# Reshaping a helical minibinder against MraZ

A phenylalanine on a loop, with a glutamate right beside it, marks the binding site on the transcriptional regulator MraZ from Oceanithermus. Nearby helices add further aromatic rings, several leucines and some positively charged side chains.

The target sequence is: MSKRIPSGEHPVSLDGKGRVVIPVPFREYLQDGLVLTRGFEGGIDVITLADWAKLEERLEGLPLTDPATRNFVRFYYAPAQKTKLDGQGRVLIPPTLRRFAGLTDRAVVTGVMDRIEIWDEGRFFEHLEKTRETPFVPESLRDIVI

The starting minibinder, 82 residues long, is: HEEEEEEGLTPEQRRIREEIEWLKTFARMAARWITWLLWQIAEAGEGEDEEERRELFEEALDVFRFLKQLLRQIRELEAELQ

The two are predicted to dock like this:
């Protein structure tokens, strides 16, 4: 049974080499290694190596001949980077993921029940503001969202 | 009294339940992806970029088909558990 991810929103700095200090509450969870990949809302997903291995196994069982399955794999699996915390609790964010997330020198690390996320601080608060508002959804797409 | 078989699942039934949970995980990811595409479609409509909006809509339809396939598989496996 997996440990529950601690809650919390933690402002952190991105250093000149692209490293982020992982907040202390999350370090035990990530101590055996981690994976960074694209998040579906524009942040970066942080997943334990153990959870990633389970996800990989299940992805291999999907019908890869289906275009939608390939698109999902290309978005989430292909950019994934296996890594670990260094001796100071930092993780290097690859340049491609920094560009995807628009990371500047200020970031937020947060736990969201089933994963840890890293966000650019400005984008994080813009995202929160958008989620307080109900977007206009065309009637033809409304059933998809629910 | 009658006992419910809450913890007496066979190894095969446990495997099926685990498969269902993973399919549900992928379904939740697909749903988040669709939601994000809908936000992007709304933003593109403000910018008069018809081609970008069309491409985003086609991608959303592809993810929707993926989600429908996952939901169908879940229903089929749940029926096997009775």
């Amino acid at each position: 049974m997996s440990k529950r991810i601690p809650s919390g929103e933690h402002p952190v700095s991105l250093d000149g080499k692209g490293r982020v200090v992982i907040p202390v509450p999350f370090r035990e969870y990530l101590q055996d290694g981690l994976v960074l990949t694209r998040g579906f809302e524009g942040g970066i997903d942080v997943i334990t190596l153990a959870d990633w291995a389970k996800l990989e196994e299940r992805l291999e069982g999907l019908p890869l001949t289906d275009p939608a399955t390939r698109n999902f794999v290309r978005f989430y699996y292909a950019p994934a980077q296996k890594t670990k915390l260094d001796g100071q609790g930092r993780v290097l964010i690859p340049p491609t993921l920094r560009r995807f997330a628009g990371l500047t020198d200020r970031a937020v690390v947060t736990g969201v029940m089933d994963r840890i996320e890293i966000w650019d601080e400005g984008r994080f608060f813009e995202h929160l503001e958008k989620t307080r508002e109900t977007p206009f959804v065309p009637e033809s797409l409304r059933d998809i969202v629910i | 009294h009658e006992e419910e078989e809450e913890e007496g699942l066979t190894p095969e039934q446990r495997r099926i339940r685990e498969e269902i949970e993973w399919l549900k995980t992928f379904a939740r990811m697909a749903a988040r992806w669709i939601t994000w595409l809908l936000w992007q479609i709304a933003e593109a409509g403000e910018g008069e970029d018809e081609e970008e909006r069309r491409e985003l809509f086609e991608e959303a339809l592809d993810v929707f088909r993926f989600l429908k396939q996952l939901l169908r598989q879940i229903r089929e496996l749940e029926a096997e558990l009775q």

The loop residue is the target's Phe40, and the binder meets it and its surroundings with two helices. Each mutant is made from the running best, at first the starting design, and compared with it. All structures and binding effects described here are predicted by computation, and none has been measured.

## 1. Ala31 to Ile and Val63 to Met

The binder's Ala31, in helix 1, and Val63, in helix 2, have no consistent contact with MraZ. Enlarging them to Ile and Met is predicted to be harmful.

The mutant cannot be placed reliably on the target, so its contacts are unknown. The extra bulk may disturb how the binder's own helices fit together.

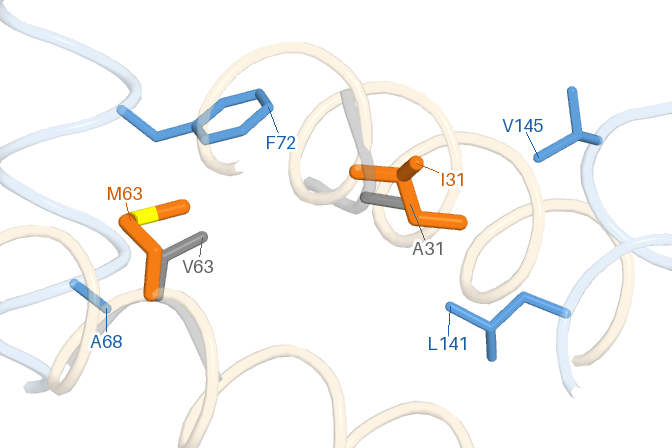
Ala31 to Ile and Val63 to Met, with old side chains in gray, new ones in orange, and the target's Ala68, Phe72, Leu141 and Val145 in blue. Throughout, dashed lines are the polar contacts of just the one model drawn; a bond that most other predictions lack is treated as absent in the text.

## 2. Trp22 to Val and Ile34 to Glu

In helix 1, Val replaces Trp22, which lies against the target's Lys54, Leu55 and Arg58, and Glu replaces Ile34, which has no regular partner on the target. The modelled interaction gets weaker.

No dependable complex emerges. Valine probably cannot cover the leucine and the long hydrocarbon stems of lysine and arginine as an indole ring does, though the new charge at position 34 may also contribute.

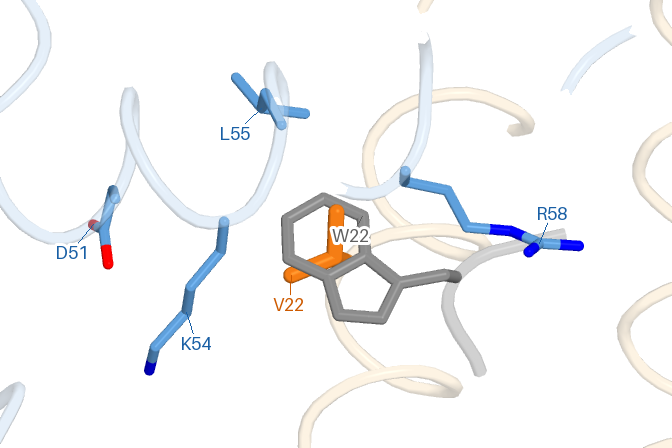
Trp22 to Val, beside the target's Asp51, Lys54, Leu55 and Arg58.

## 3. Glu19 to Arg and Trp22 to Tyr

The binder's Glu19 forms a salt bridge with the target's Arg58, which Trp22 also touches. Changing these binder residues to Arg and Tyr is predicted to be severely damaging.

The binding geometry becomes uncertain. A likely cost is that an attractive pair turns into neighbouring positive charges, while the smaller ring at position 22 may cover less surface.

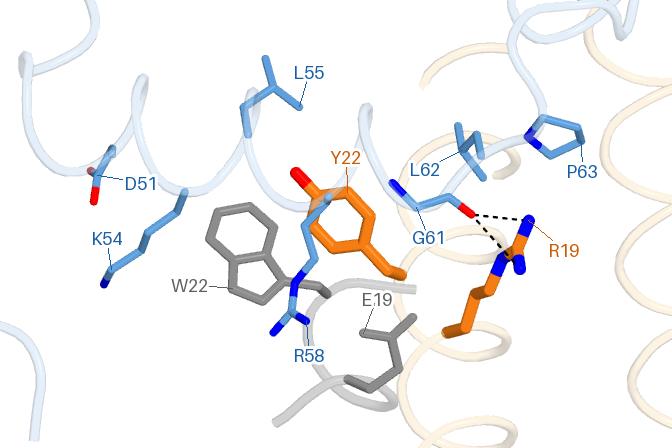
Glu19 to Arg and Trp22 to Tyr, near the target's Lys54, Leu55, Arg58 and Leu62.

## 4. Phe26 to Ala and Asp62 to Ser

Phe26 of helix 1 nestles among the target's Arg58, Leu59, Leu62 and Phe72, while Asp62 of helix 2 only grazes the target's Ala68 and Asn71. With Ala and Ser in their places, the mutant scores far below the running best.

There is no trustworthy structure to inspect. Removing a ring from such greasy surroundings plausibly leaves a cavity, but the serine's share cannot be separated out.

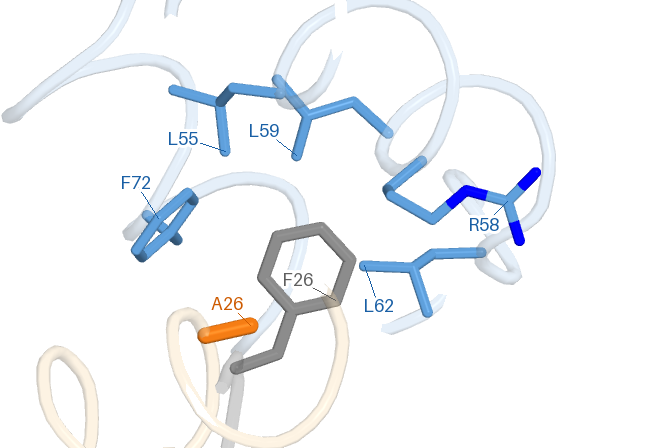
Phe26 to Ala, among the target's Leu55, Arg58, Leu59, Leu62 and Phe72.

## 5. Met29 to Val

Met29 reaches from helix 1 into a cluster formed by the target's Phe40, Phe72 and Tyr76. Substituting Val, with no other mutation, is expected to hurt badly.

The loss belongs to this position, although the mutant's placement is unresolved. Methionine is long and flexible, and its sulfur sits well against aromatic rings. Short, branched valine probably falls short of them, and it is also less comfortable in a helix.

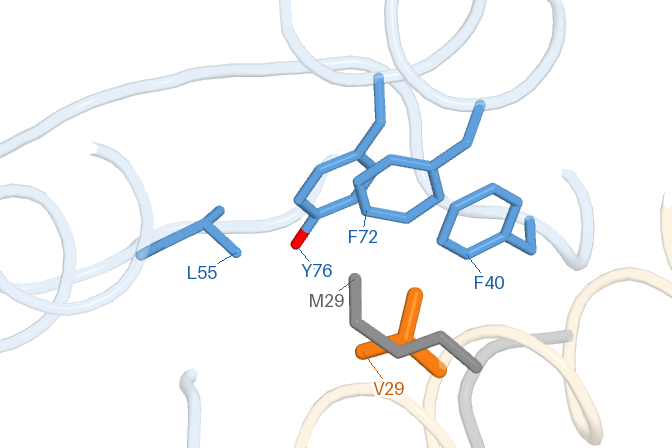
Met29 to Val, with the target's Phe40, Leu55, Phe72 and Tyr76.

## 6. Arg32 to Gln and Ile34 to Val

Arg32 of helix 1, which sits near the like charge of the target's Arg115, becomes Gln. The binder's Ile34, with no lasting target contact, becomes Val. The pair is predicted to be tolerated but brings no gain, so the running best stays.

Gln32 rests against the target's Glu41, and Val34 remains out of contact. Any relief from repulsion may be offset by losing a positive charge near that glutamate.

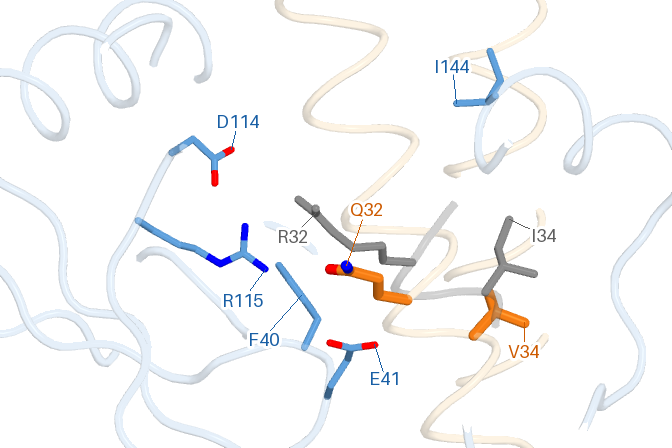
Arg32 to Gln and Ile34 to Val, with the target's Phe40, Glu41, Arg115 and Ile144.

## 7. Met29 to Leu and Trp39 to Val

Leu takes the place of the binder's Met29 in the target's aromatic cluster. Farther along helix 1, Val replaces Trp39, which leans on the target's Lys130 and Pro135. This mutant scores below the running best.

Its contacts cannot be read with confidence. Leucine's branched end may fit between the rings less well than methionine does, but the lost tryptophan could matter too.

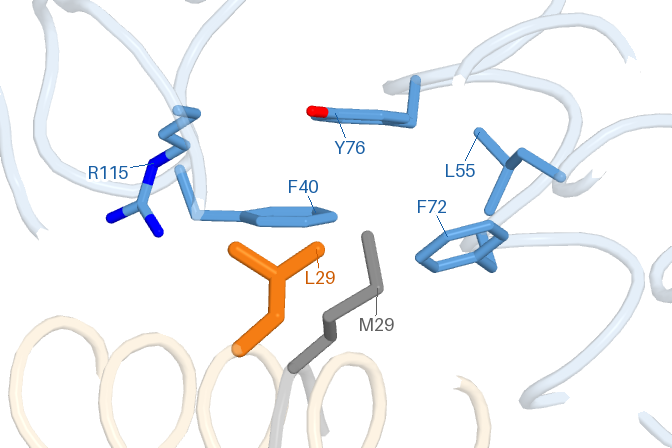
Met29 to Leu, facing the target's Phe40, Phe72 and Tyr76.

## 8. Trp22 to Leu and Phe64 to Leu

Two binder aromatics become leucine: Trp22, lying over the target's Lys54, Leu55 and Arg58, and Phe64 of helix 2, touching the target's Ile144. The combination is predicted to be damaging.

No convincing bound arrangement results. Hydrophobic character alone seems insufficient at one or both positions, perhaps because leucine lacks a broad, flat face.

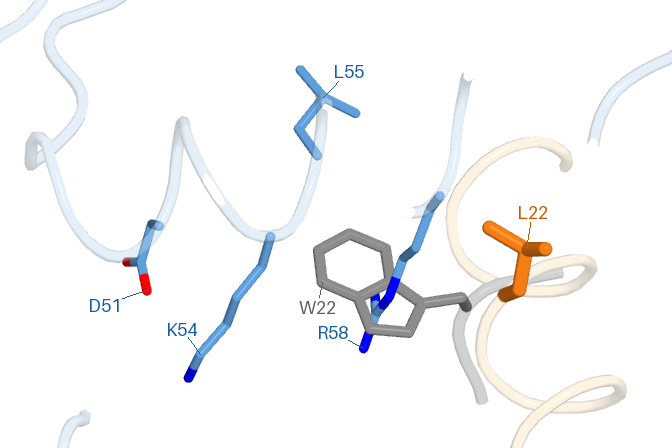
Trp22 to Leu, alongside the target's Asp51, Lys54, Leu55 and Arg58.

## 9. Trp33 to Phe and Phe66 to Trp

Trp33 of helix 1, which contacts the target's Phe40, Asn71, Phe72 and Phe75, shrinks to Phe. Phe66 of helix 2, which contacts the target's Leu62, Ala68, Thr69 and Phe72, grows to Trp. The exchange is predicted to be advantageous, and both mutations enter the running best.

Each new ring keeps its predecessor's partners. The binder's Glu59 and Asp62 now settle against the target's Asn71 and Ala68 respectively, while its Trp39 slips off the target's Lys130. Redistributing bulk around the target's Phe72 may let helix 2 sit closer, though neither mutation can be credited alone.

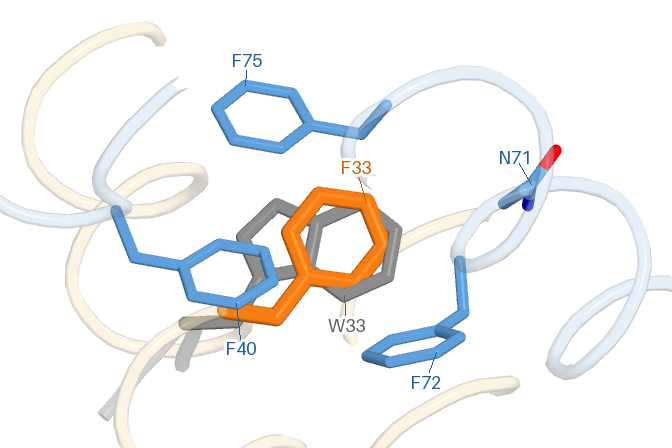
Trp33 to Phe, surrounded by the target's Phe40, Asn71, Phe72 and Phe75.

## 10. Leu61 to Lys

Leu61, in helix 2, makes no persistent contact with MraZ. With Lys here the modelled interaction gets stronger, and the mutation is carried forward.

Lys61 lies against the target's Leu141 and Ile144, and the binder's Ala60 also reaches that leucine. No salt bridge appears, so the benefit may come from lysine's hydrocarbon stem covering a greasy patch while its charged tip stays in water.

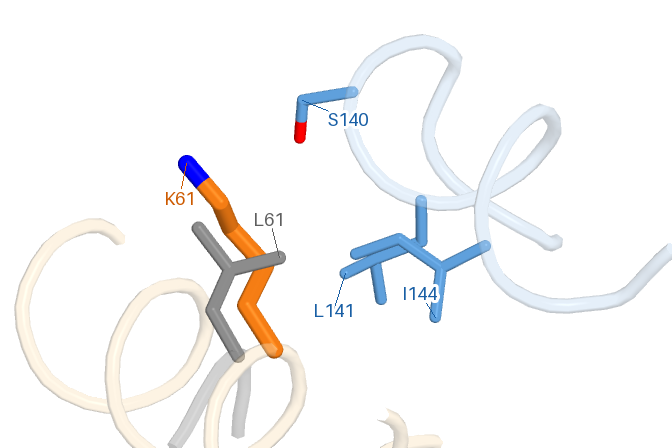
Leu61 to Lys, near the target's Ser140, Leu141 and Ile144.

## 11. Arg32 to Glu

In the running best, the binder's Arg32 touches the target's Phe40 and like-charged Arg115, and forms salt bridges with the target's Glu41 and Asp45. Reversing its charge with Glu is predicted to be very harmful.

Glu32 keeps Phe40 and pairs with Arg115, but loses both earlier bridges and sits near the negative Glu41. The binder's Trp36 also parts from the target's Gly42 and Phe100, and its Ala60 from the target's Leu141. The acids appear to outweigh the nearby arginine, a reason to survey all of a charge's neighbours before judging it.

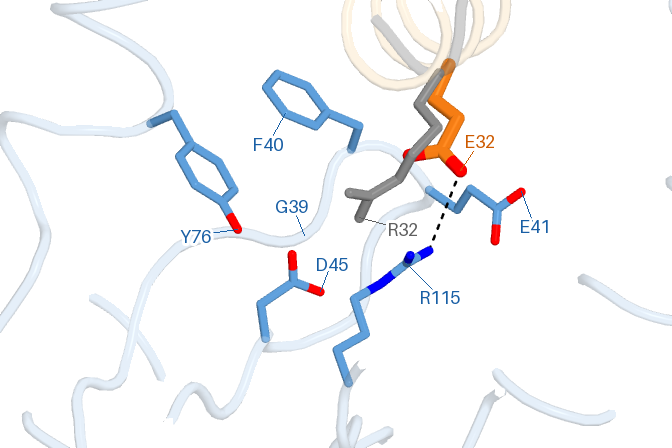
Arg32 to Glu, among the target's Phe40, Glu41, Asp45 and Arg115.

## 12. Trp22 to Arg and Trp66 to Val

The binder's Trp22, next to the target's Lys54, Leu55 and Arg58, becomes Arg. Its Trp66, covering the target's Leu62, Ala68, Thr69 and Phe72, becomes Val. The result scores far below the running best.

The binder finds no well-defined position. Arginine would bring positive charge to an already positive patch, and valine would leave hydrophobic surface uncovered, so either could be responsible.

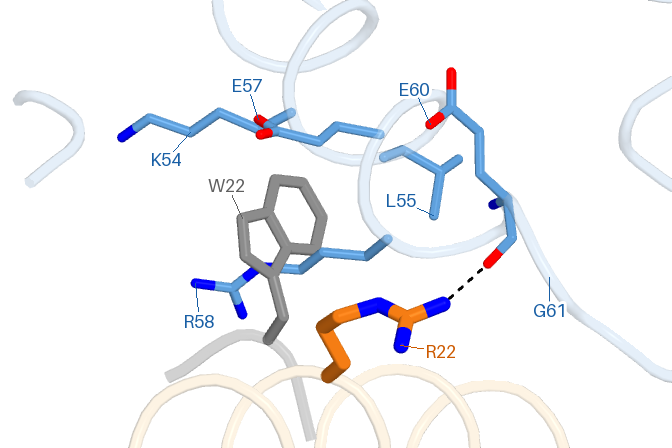
Trp22 to Arg, with the target's Lys54, Leu55, Glu57 and Arg58.

## 13. Arg32 to Tyr and Asp62 to Glu

Tyr replaces the binder's Arg32, the partner of the target's Glu41 and Asp45, and Glu replaces its Asp62, which rests on the target's Ala68. Together they are expected to hurt.

Tyr32 touches the target's Phe40 and Glu41 without salt bridges, and Glu62 touches the target's Pro67 and Ala68. The whole binder shifts: its Leu67 takes over from Ala60 at the target's Leu141, its Trp39 leaves the target's Pro135, and its Glu43 loses a bridge to the target's Lys130. The new packing apparently does not repay these losses.

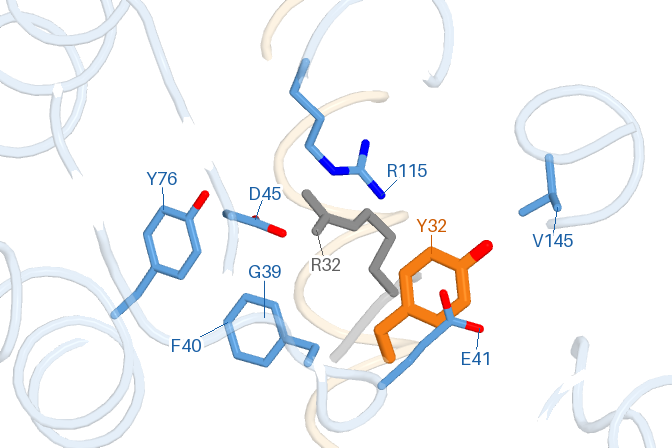
Arg32 to Tyr, beside the target's Phe40, Glu41, Asp45 and Arg115.

## 14. Arg32 to Lys and Asp62 to Val

The same binder positions change again, with Lys facing the target's acids and Val facing its Ala68. The modelled interaction gets much weaker.

With no reliable complex, contacts cannot explain the drop. Lysine keeps the charge but lacks arginine's wide, forked head, which may be needed to span both acids. Valine could also unsettle helix 2.

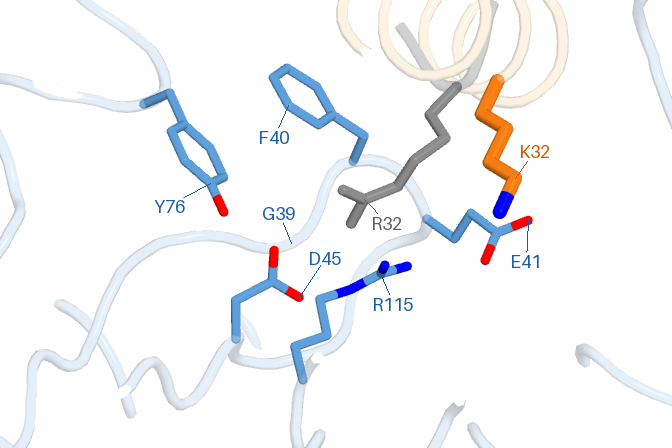
Arg32 to Lys, with the target's Phe40, Glu41, Asp45 and Tyr76.

## 15. Trp39 to Glu and Glu59 to Ile

Trp39 of helix 1, which in the current model lies on the target's Pro135 and again on Lys130, becomes Glu. Glu59 of helix 2, touching the target's Asn71, becomes Ile. The pair is predicted to be helpful, and both join the running best.

Glu39 forms a salt bridge with Lys130, Ile59 keeps the contact with Asn71, and the binder's Val63 reaches the target's Ala68. Meanwhile, the binder's Trp36 loses the target's Glu41 and Gly42, and its Ala60 loses the target's Leu141. The gain may reflect the new charge pair, a snugger helix 2, or both.

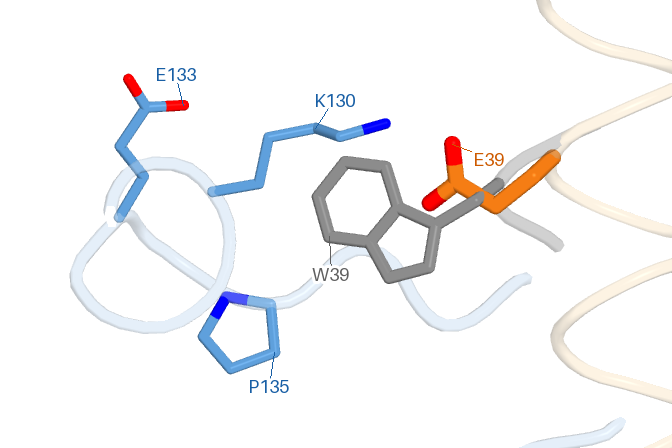
Trp39 to Glu, near the target's Lys130, Glu133 and Pro135.

## 16. Trp22 to Val and Phe33 to Tyr

Val replaces the binder's Trp22 over the target's Lys54, Leu55 and Arg58. The binder's Phe33, amid the target's Phe40, Asn71, Phe72 and Phe75, gains a hydroxyl as Tyr. These mutations are predicted to be highly damaging.

The bound geometry is unclear. Every mutant lacking Trp22 has fared worse, and a hydroxyl in a largely nonpolar pocket may add a penalty of its own.

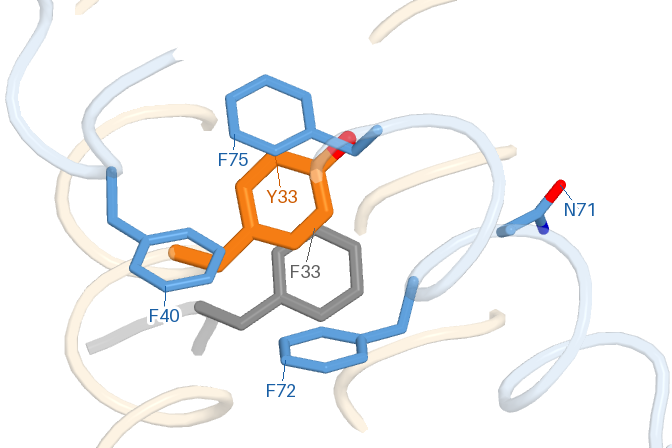
Phe33 to Tyr, amid the target's Phe40, Asn71, Phe72 and Phe75.

## 17. Phe64 to Arg and Trp66 to Phe

In helix 2, Phe64, now against the target's Leu141, becomes Arg, and Trp66, spanning the target's Leu62, Ala68, Thr69 and Phe72, returns to Phe. The mutant scores far below the running best.

Arg64 merely brushes the target's Asp143, and Phe66 retains only Leu62 and Ala68. The binder's Val63 loses the target's Ala68, although its Trp36 regains the target's Glu41. Thinner hydrophobic packing along helix 2 is the likely cause.

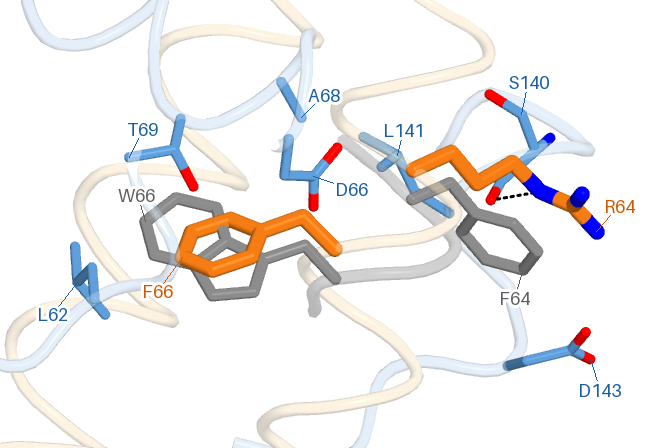
Phe64 to Arg and Trp66 to Phe, with the target's Leu62, Ala68, Thr69, Leu141 and Asp143.

## 18. Glu19 to Asp and Asp62 to Ile

The binder's Glu19, bridged to the target's Arg58, shortens to Asp, while its Asp62, on the target's Ala68, becomes Ile. This is expected to hurt greatly.

No credible placement is found. Aspartate may be too short to hold the salt bridge, or bulky isoleucine may crowd the approach of helix 2.

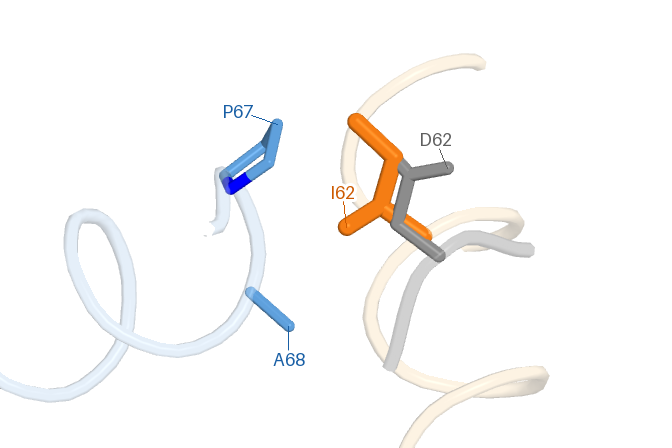
Asp62 to Ile, next to the target's Pro67 and Ala68.

## What MraZ wants from a binder

The best design overall is mutant 15, with the sequence: HEEEEEEGLTPEQRRIREEIEWLKTFARMAARFITWLLEQIAEAGEGEDEEERRELFEIAKDVFRWLKQLLRQIRELEAELQ

It carries Trp33 to Phe, Trp39 to Glu, Glu59 to Ile, Leu61 to Lys and Phe66 to Trp. Its predicted binding is far better than the starting design's, and its interface is modelled with confidence.

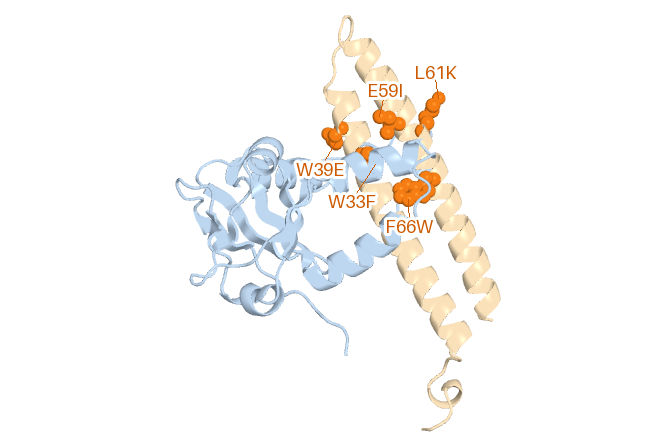
The whole final complex, with the target in pale blue, the binder in pale orange, and side chains that differ from the start as orange spheres.

The predictions favor a largely aromatic stripe along the binder's helix 1. Trp22 and Phe26 cover the target helix around Leu55 and Arg58, while flexible Met29, Phe33 and Trp36 gather around the target's Phe40 and its neighbouring rings. On helix 2, they favor Trp66, paired with Phe33, over the target's Phe72, and Phe64 against the target's Leu141. The binder's Ile59, Asp62 and Val63 line the target's Asn71 and Ala68. Lys61 is also favored on the binder, although its contacts do not persist in the final model.

Around this core, the preferred designs match charges: binder Glu19 with target Arg58, binder Arg32 with target Glu41 and Asp45, and binder Glu39 with target Lys130.

The clearest things to avoid in the binder are Val at position 29 and Glu at position 32, each predicted to be very harmful on its own. Paired mutations argue, less directly, against shrinking the rings at 22, 26 and 66, removing the ring at 64, adding a hydroxyl at 33, shortening or reversing the acid at 19, and replacing Asp62.